A leucine lay among the alanines and lysines of a helical face on the target, a CsbD-like domain-containing protein from the Terrabacteria group. It offered a large nonpolar side chain to the binder, a helical miniprotein of 88 residues.

Target sequence: MSENSGLNKKLDGAVDKAAGKAKEALGKATGDKSTERDGKKDQLKGGAKKTVGNAQQNLEDTNRH

Starting binder: SRERDKRLGRRIASILAEVALEGKRTGNESFDKIVEDVGFEDIFERPYLDPKEKLRLGIERFLNLADKHPKLKKFAERMREILRELEA

The two are predicted to dock like this:
């Protein structure tokens, strides 16, 4: 399962929920639906860790990586 | 213009994502908190501000919060460039 450059994927996957909320709001404010949608995706990535029901499975969740 | 506002909004969003990523890389939780404390959702949901004013307020909040963090200086300069484009 270890992909090629897992480090690059980790950096891409390390999306911050607060930055995602800001991106969504910026998209809404400027009428940019693509940016709004991307912000929602970013929030879902952060929220998916909580939605899986194992929010405390890794202590790193409290550090937000 | 509407297209300019969208382009600048995307640039602001990219800068904020870079700030958050820098905090995660260095273990500095202050960076994530700064992005959260700007509270763009609160500003940008205001129904009577036009997009230009919303972007200006968000940038100004970021600049105030980032002023105490020397490592955010390069991001603050990029935000100031966007602010100048908004005013042009």
């Amino acid at each position: 399962m270890s992909e090629n450059s897992g480090l690059n994927k980790k950096l891409d996957g390390a999306v911050d929920k607060a930055a995602g909320k800001a991106k969504e709001a910026l998209g809404k404010a400027t009428g940019d639906k693509s940016t709004e949608r991307d912000g929602k995706k970013d929030q879902l990535k952060g929220g998916a860790k909580k939605t899986v029901g194992n929010a405390q499975q890794n202590l790193e969740d409290t550090n937000r990586h | 213009s509407r297209e300019r506002d969208k382009r600048l909004g995307r640039r602001i969003a990219s800068i904020l994502a870079e700030v958050a990523l820098e905090g995660k890389r260095t273990g500095n939780e202050s960076f994530d908190k700064i992005v959260e404390d700007v509270g763009f959702e609160d500003i940008f949901e205001r129904p009577y501000l036009d997009p230009k004013e919303k972007l200006r307020l968000g940038i100004e909040r970021f600049l105030n919060l980032a002023d105490k963090h020397p490592k955010l200086k390069k991001f603050a300069e990029r935000m100031r460039e966007i602010l100048r484009e908004l005013e042009a």

That leucine, target L26, touched binder I12 and F40. Nearby, target T30 met several binder side chains, and target D32 formed a salt bridge with binder R10. All structures and effects on binding were computed rather than measured.

## Mutant 1: K24R

K24R left predicted affinity about where it started. The lysine, on binder helix 1, had rested against target A14, whereas the arginine reached target V15 and formed a salt bridge with target D12. The new charge pair brought no net benefit, and the starting design remained the current lead.

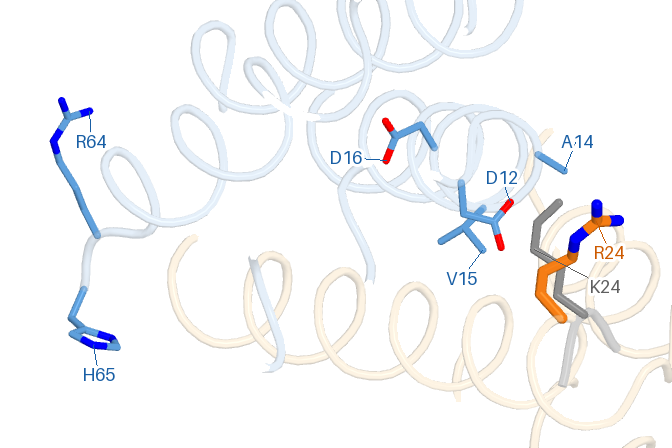
K24R near target D12, A14, V15 and D16, with the old side chain gray, the new one orange and target residues blue. Dashes in these pictures mark polar contacts in a single prediction; the text counts only contacts that most of the models share.

## Mutant 2: G9Q

With G9Q, predicted affinity decreased sharply. The helix 1 glycine had only grazed target L26, and the mutant could not be placed reliably on the target. Glycine probably allowed a close approach that left no room for glutamine, though the uncertain pose could not confirm this.

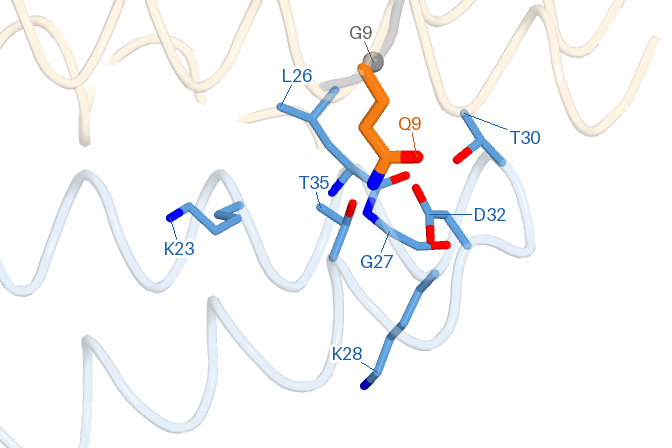
G9Q laid onto the earlier design's pose, near target K23, L26, G27 and T30.

## Mutant 3: D32I

The modelled interaction got stronger with D32I. The binder's aspartate, on helix 2, had sat close to the like charge of target D16, while isoleucine settled against target A14 and V15. The change probably both relieved repulsion and covered a nonpolar patch. Binder K24 also left target A14 for a salt bridge with target D12, and binder E29 met target L11. This mutant became the current lead.

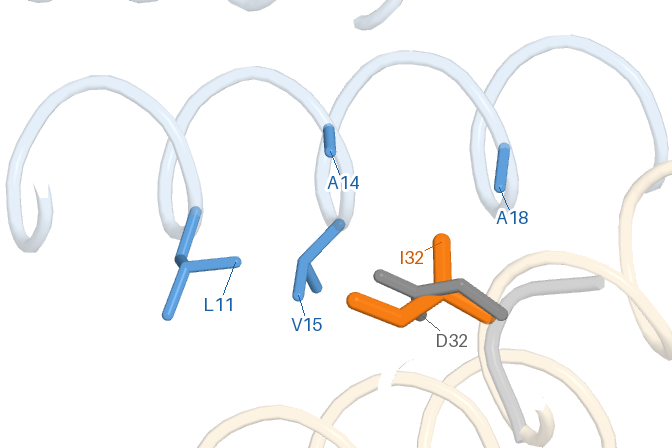
D32I among target L11, A14, V15 and A18, with the old binder laid onto the new pose.

## Mutant 4: E45W

E45W made little difference to predicted affinity and was not kept. The helix 3 glutamate had paired with target K28, whereas tryptophan found no lasting partner, and binder D5 lost its contact with target T30. That salt bridge was apparently dispensable.

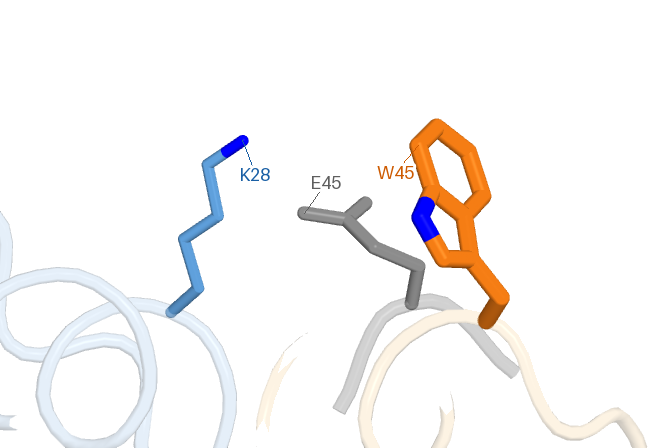
E45W beside target K28.

## Mutant 5: P51Y

P51Y was expected to reduce affinity. The helix 4 proline had brushed target A29 and T30, and tyrosine brushed only A29. Binder D5, E45 and K54 lost their respective contacts with target T30, K28 and A29, suggesting that the ring was awkward to accommodate.

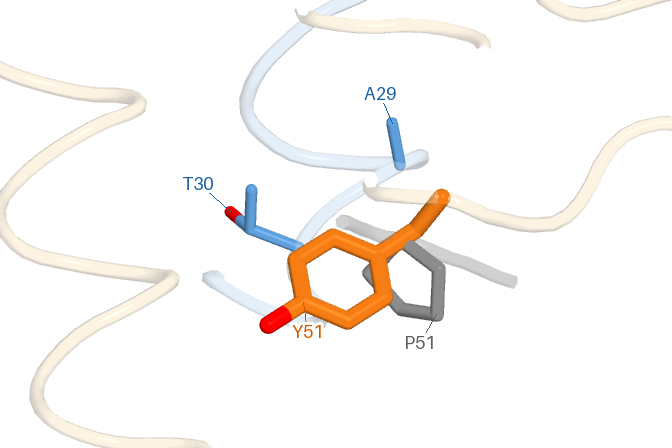
P51Y beside target A29 and T30.

## Mutant 6: F44A

Predicted affinity increased with F44A. The helix 3 phenylalanine had lain against target A25, L26 and A29, and alanine retained A25 and A29. Elsewhere, binder K24 gained contact with target V15, while binder L16 lost target A22. The smaller side chain may have let the helices seat more comfortably, even without reaching L26. The current lead now carried D32I/F44A.

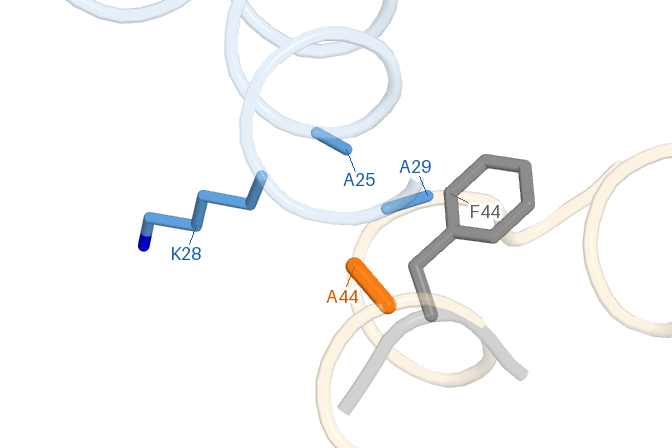
F44A facing target A25, K28 and A29, with the old binder laid onto the new pose.

## Mutant 7: L55R

L55R made the modelled interaction much weaker. Both side chains reached target T30 from helix 4, but in the mutant binder K6 no longer did. A likely cost was putting a charge where leucine had provided a sheltered nonpolar contact.

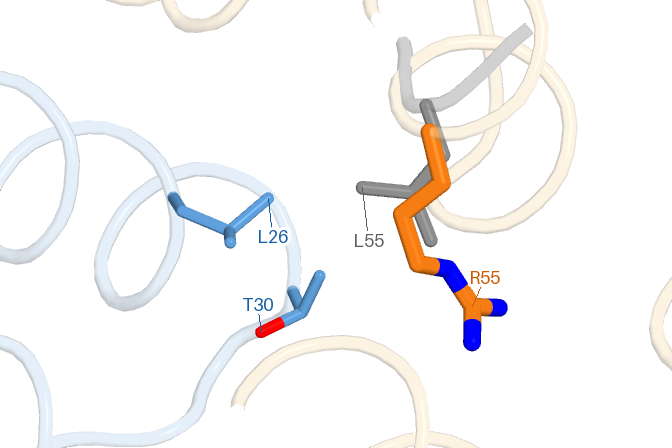
L55R near target L26 and T30.

## Mutant 8: D5Y

After D5Y, predicted affinity was essentially unchanged. Aspartate and tyrosine each only skimmed target T30 from the start of helix 1, so the larger residue seemed to add no useful surface.

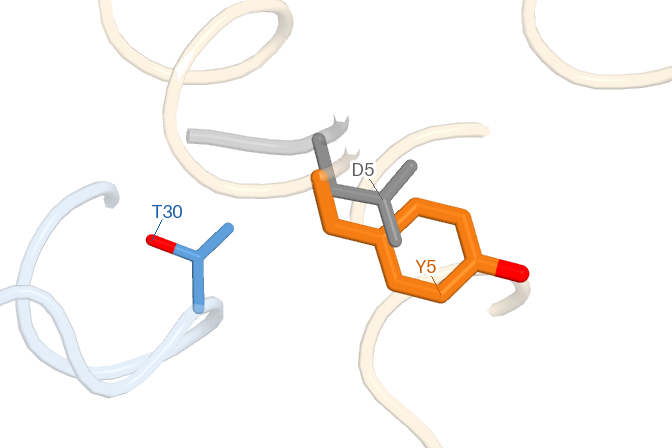
D5Y beside target T30.

## Mutant 9: E41K

Predicted affinity decreased with E41K. The helix 3 glutamate had lightly touched target K21 and A25, and lysine kept only the touch on A25. Losing a negative charge near K21 may have outweighed the new contacts of binder A44 with target K28 and binder P51 with target T30.

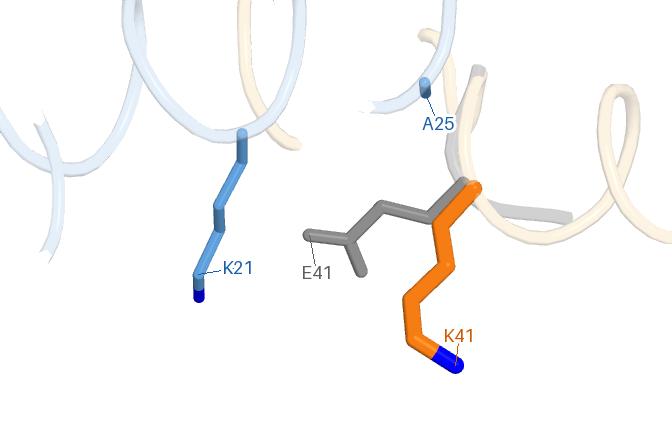
E41K near target K21 and A25.

## Mutant 10: D50S

D50S had no appreciable effect on the modelled interaction. Neither residue at this binder loop position made steady contact with the target, which fitted the neutral result.

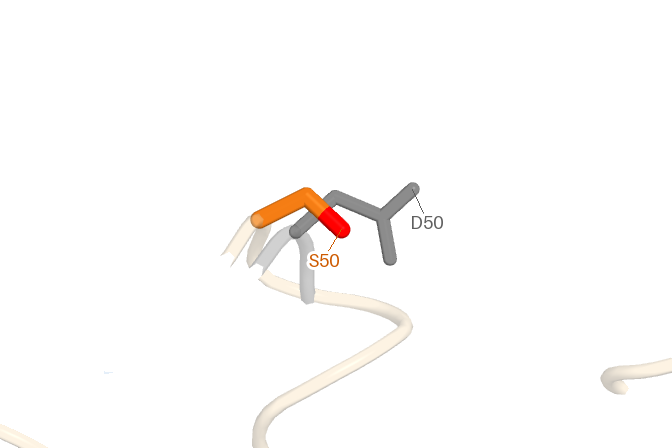
D50S, with no target residue close enough to be drawn.

## Mutant 11: P51A

P51A was expected to leave affinity much the same. Alanine rested against target T30, where proline had made only glancing contact with target A29 and T30. The proline ring was evidently not required, but removing it offered no advantage.

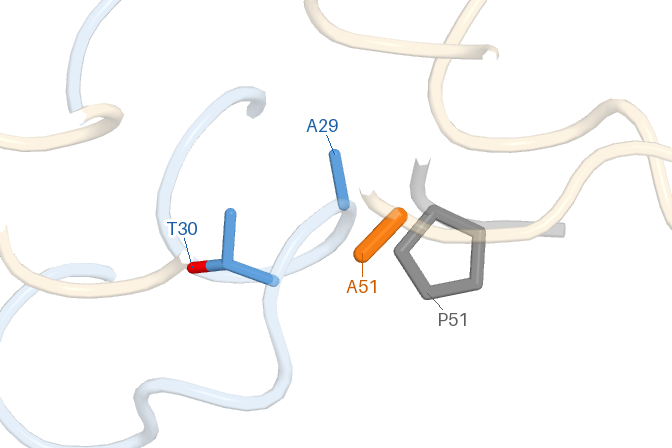
P51A next to target A29 and T30.

## Mutant 12: P51F

The modelled interaction got weaker with P51F. Phenylalanine made fuller contact with target A29 and T30 than proline had, so the contacts alone did not explain the loss. Taken with the tyrosine mutant, it suggested that aromatic bulk fitted poorly here.

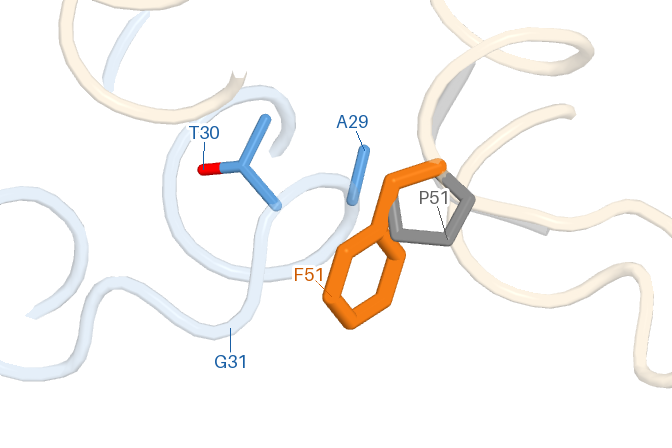
P51F near target A29, T30 and G31.

## Mutant 13: E18F

Predicted affinity held steady with E18F. The helix 1 glutamate had leaned on target V52, while phenylalanine made no consistent contact. The interaction with V52 therefore seemed to contribute little.

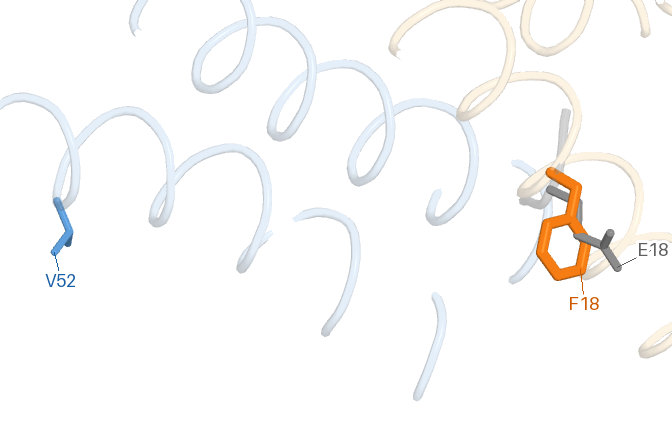
E18F near target V52.

## Mutant 14: I12Y

I12Y was expected to reduce affinity greatly. Tyrosine still met target L26 from helix 1, as isoleucine had, but its surroundings shifted. Binder K6 and L55 lost target T30, binder P51 gained it, and binder F40 picked up target A25 and A29. The larger, more polar residue probably disturbed the close fit around L26.

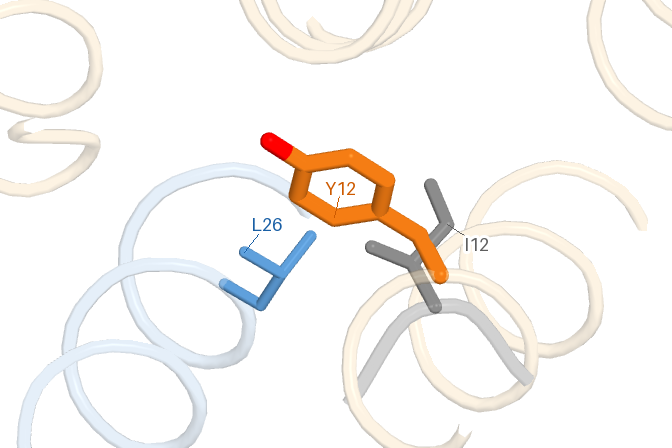
I12Y against target L26.

## Mutant 15: P51S

With P51S, the modelled interaction stayed about as strong as in the current lead. Like alanine, serine replaced proline's light touches with a firmer contact on target T30. Size appeared to matter more than polarity at this position.

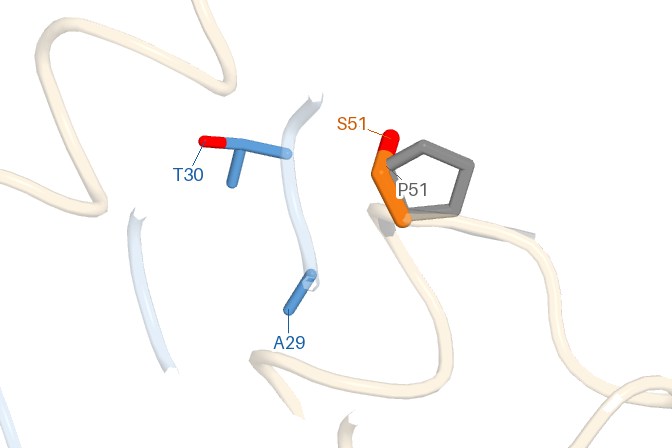
P51S alongside target A29 and T30.

## Mutant 16: E18L

E18L scarcely moved predicted affinity. Leucine gave up the glutamate's contact with target V52 and only just reached target L59, while binder P51 settled onto target T30. Neither hydrophobic replacement at position 18 found a substantial surface to cover.

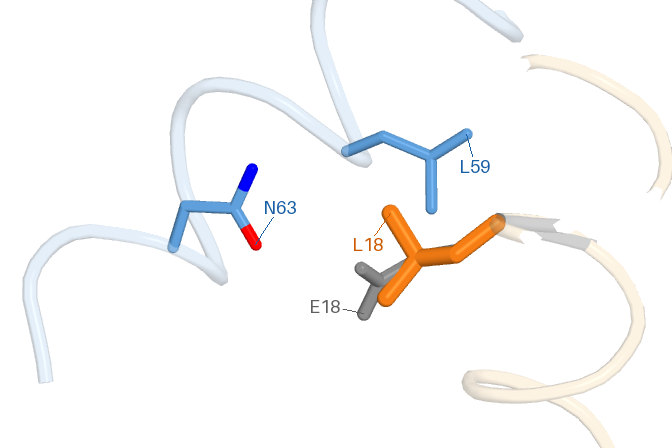
E18L near target L59 and N63, with the old binder laid onto the new pose.

## Mutant 17: R10Q

R10Q was roughly neutral for predicted affinity. The helix 1 arginine had formed a salt bridge with target D32 and lain against target T35, and glutamine hydrogen-bonded to both. Those bonds may have compensated for the charge pair, even though binder K6 lost contact with target T30.

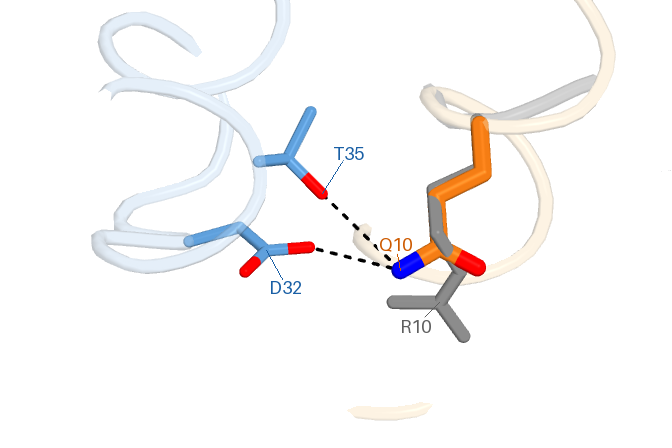
R10Q facing target D32 and T35.

## Mutant 18: G27F

No clear shift in predicted affinity followed G27F. The loop glycine had lacked a steady partner, whereas phenylalanine reached target L7 and L11, and binder P51 closed on target T30. The contacts did not reveal why this extra nonpolar surface brought no gain.

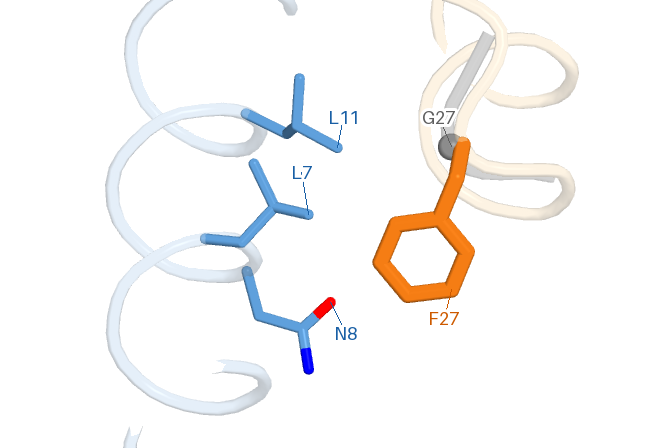
G27F near target L7, N8 and L11.

## Mutant 19: E41I

E41I weakened the modelled interaction. Isoleucine still grazed target A25 but lost the glutamate's light contact with target K21. Binder L16 and P51 gained contacts with target A22 and T30, respectively, and binder K24 lost target V15. Since both a basic and a nonpolar replacement fared worse, a loose attraction between the glutamate and K21 seemed plausible.

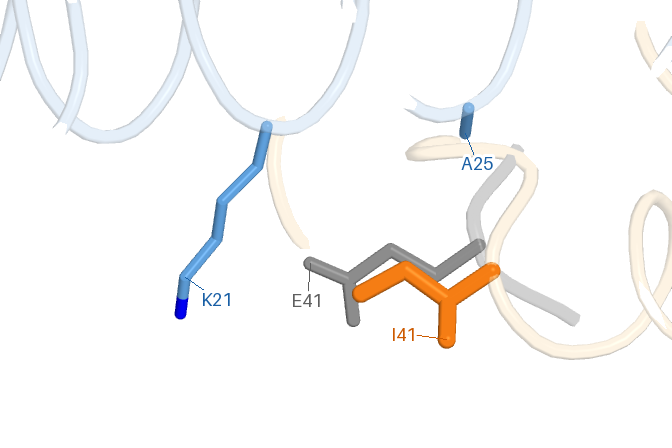
E41I beside target K21 and A25.

## What the predictions favored

The best design was D32I/F44A, with a predicted affinity far above that of the start and a confidently modelled interface.

Final binder: SRERDKRLGRRIASILAEVALEGKRTGNESFIKIVEDVGFEDIAERPYLDPKEKLRLGIERFLNLADKHPKLKKFAERMREILRELEA

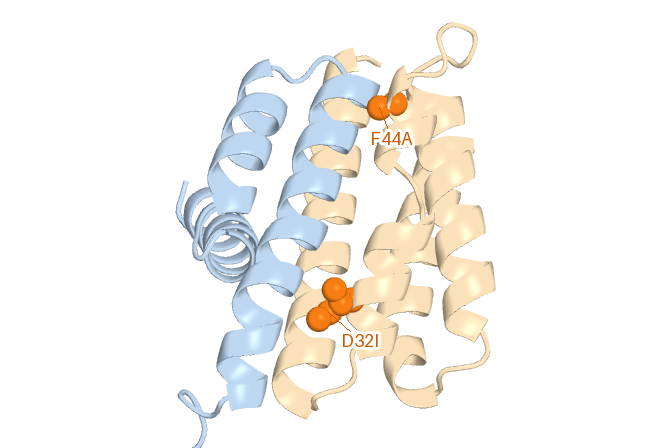
The final complex, with the target pale blue, the binder pale orange and the changed side chains, I32 and A44, as orange spheres.

The predictions favored a close, largely nonpolar fit along the target's helical face. At one end, binder I32 covered target A14 and V15, and was preferred to an acid near target D16. At the other, binder I12 and F40 met target L26, and binder L55 met target T30. Small residues mattered around this second patch: glycine was preferred to glutamine at binder position 9, and alanine to phenylalanine at 44, while 51 accepted proline, alanine or serine.

Among the binder's polar positions, the predictions favored glutamate at 41, near target K21. Position 10 could meet target D32 with arginine or glutamine, position 24 took lysine or arginine in the starting design, and the salt bridge from 45 was optional. Larger or more hydrophobic residues at 5, 18 and 27 added nothing clear.

The binder changes most to be avoided, judging by predicted affinity, were glutamine at 9, tyrosine at 12 and arginine at 55, followed by aromatic rings at 51 and loss of the acid at 41. Around target L26, A29 and T30, a compact fit appeared to count for more than added side-chain surface.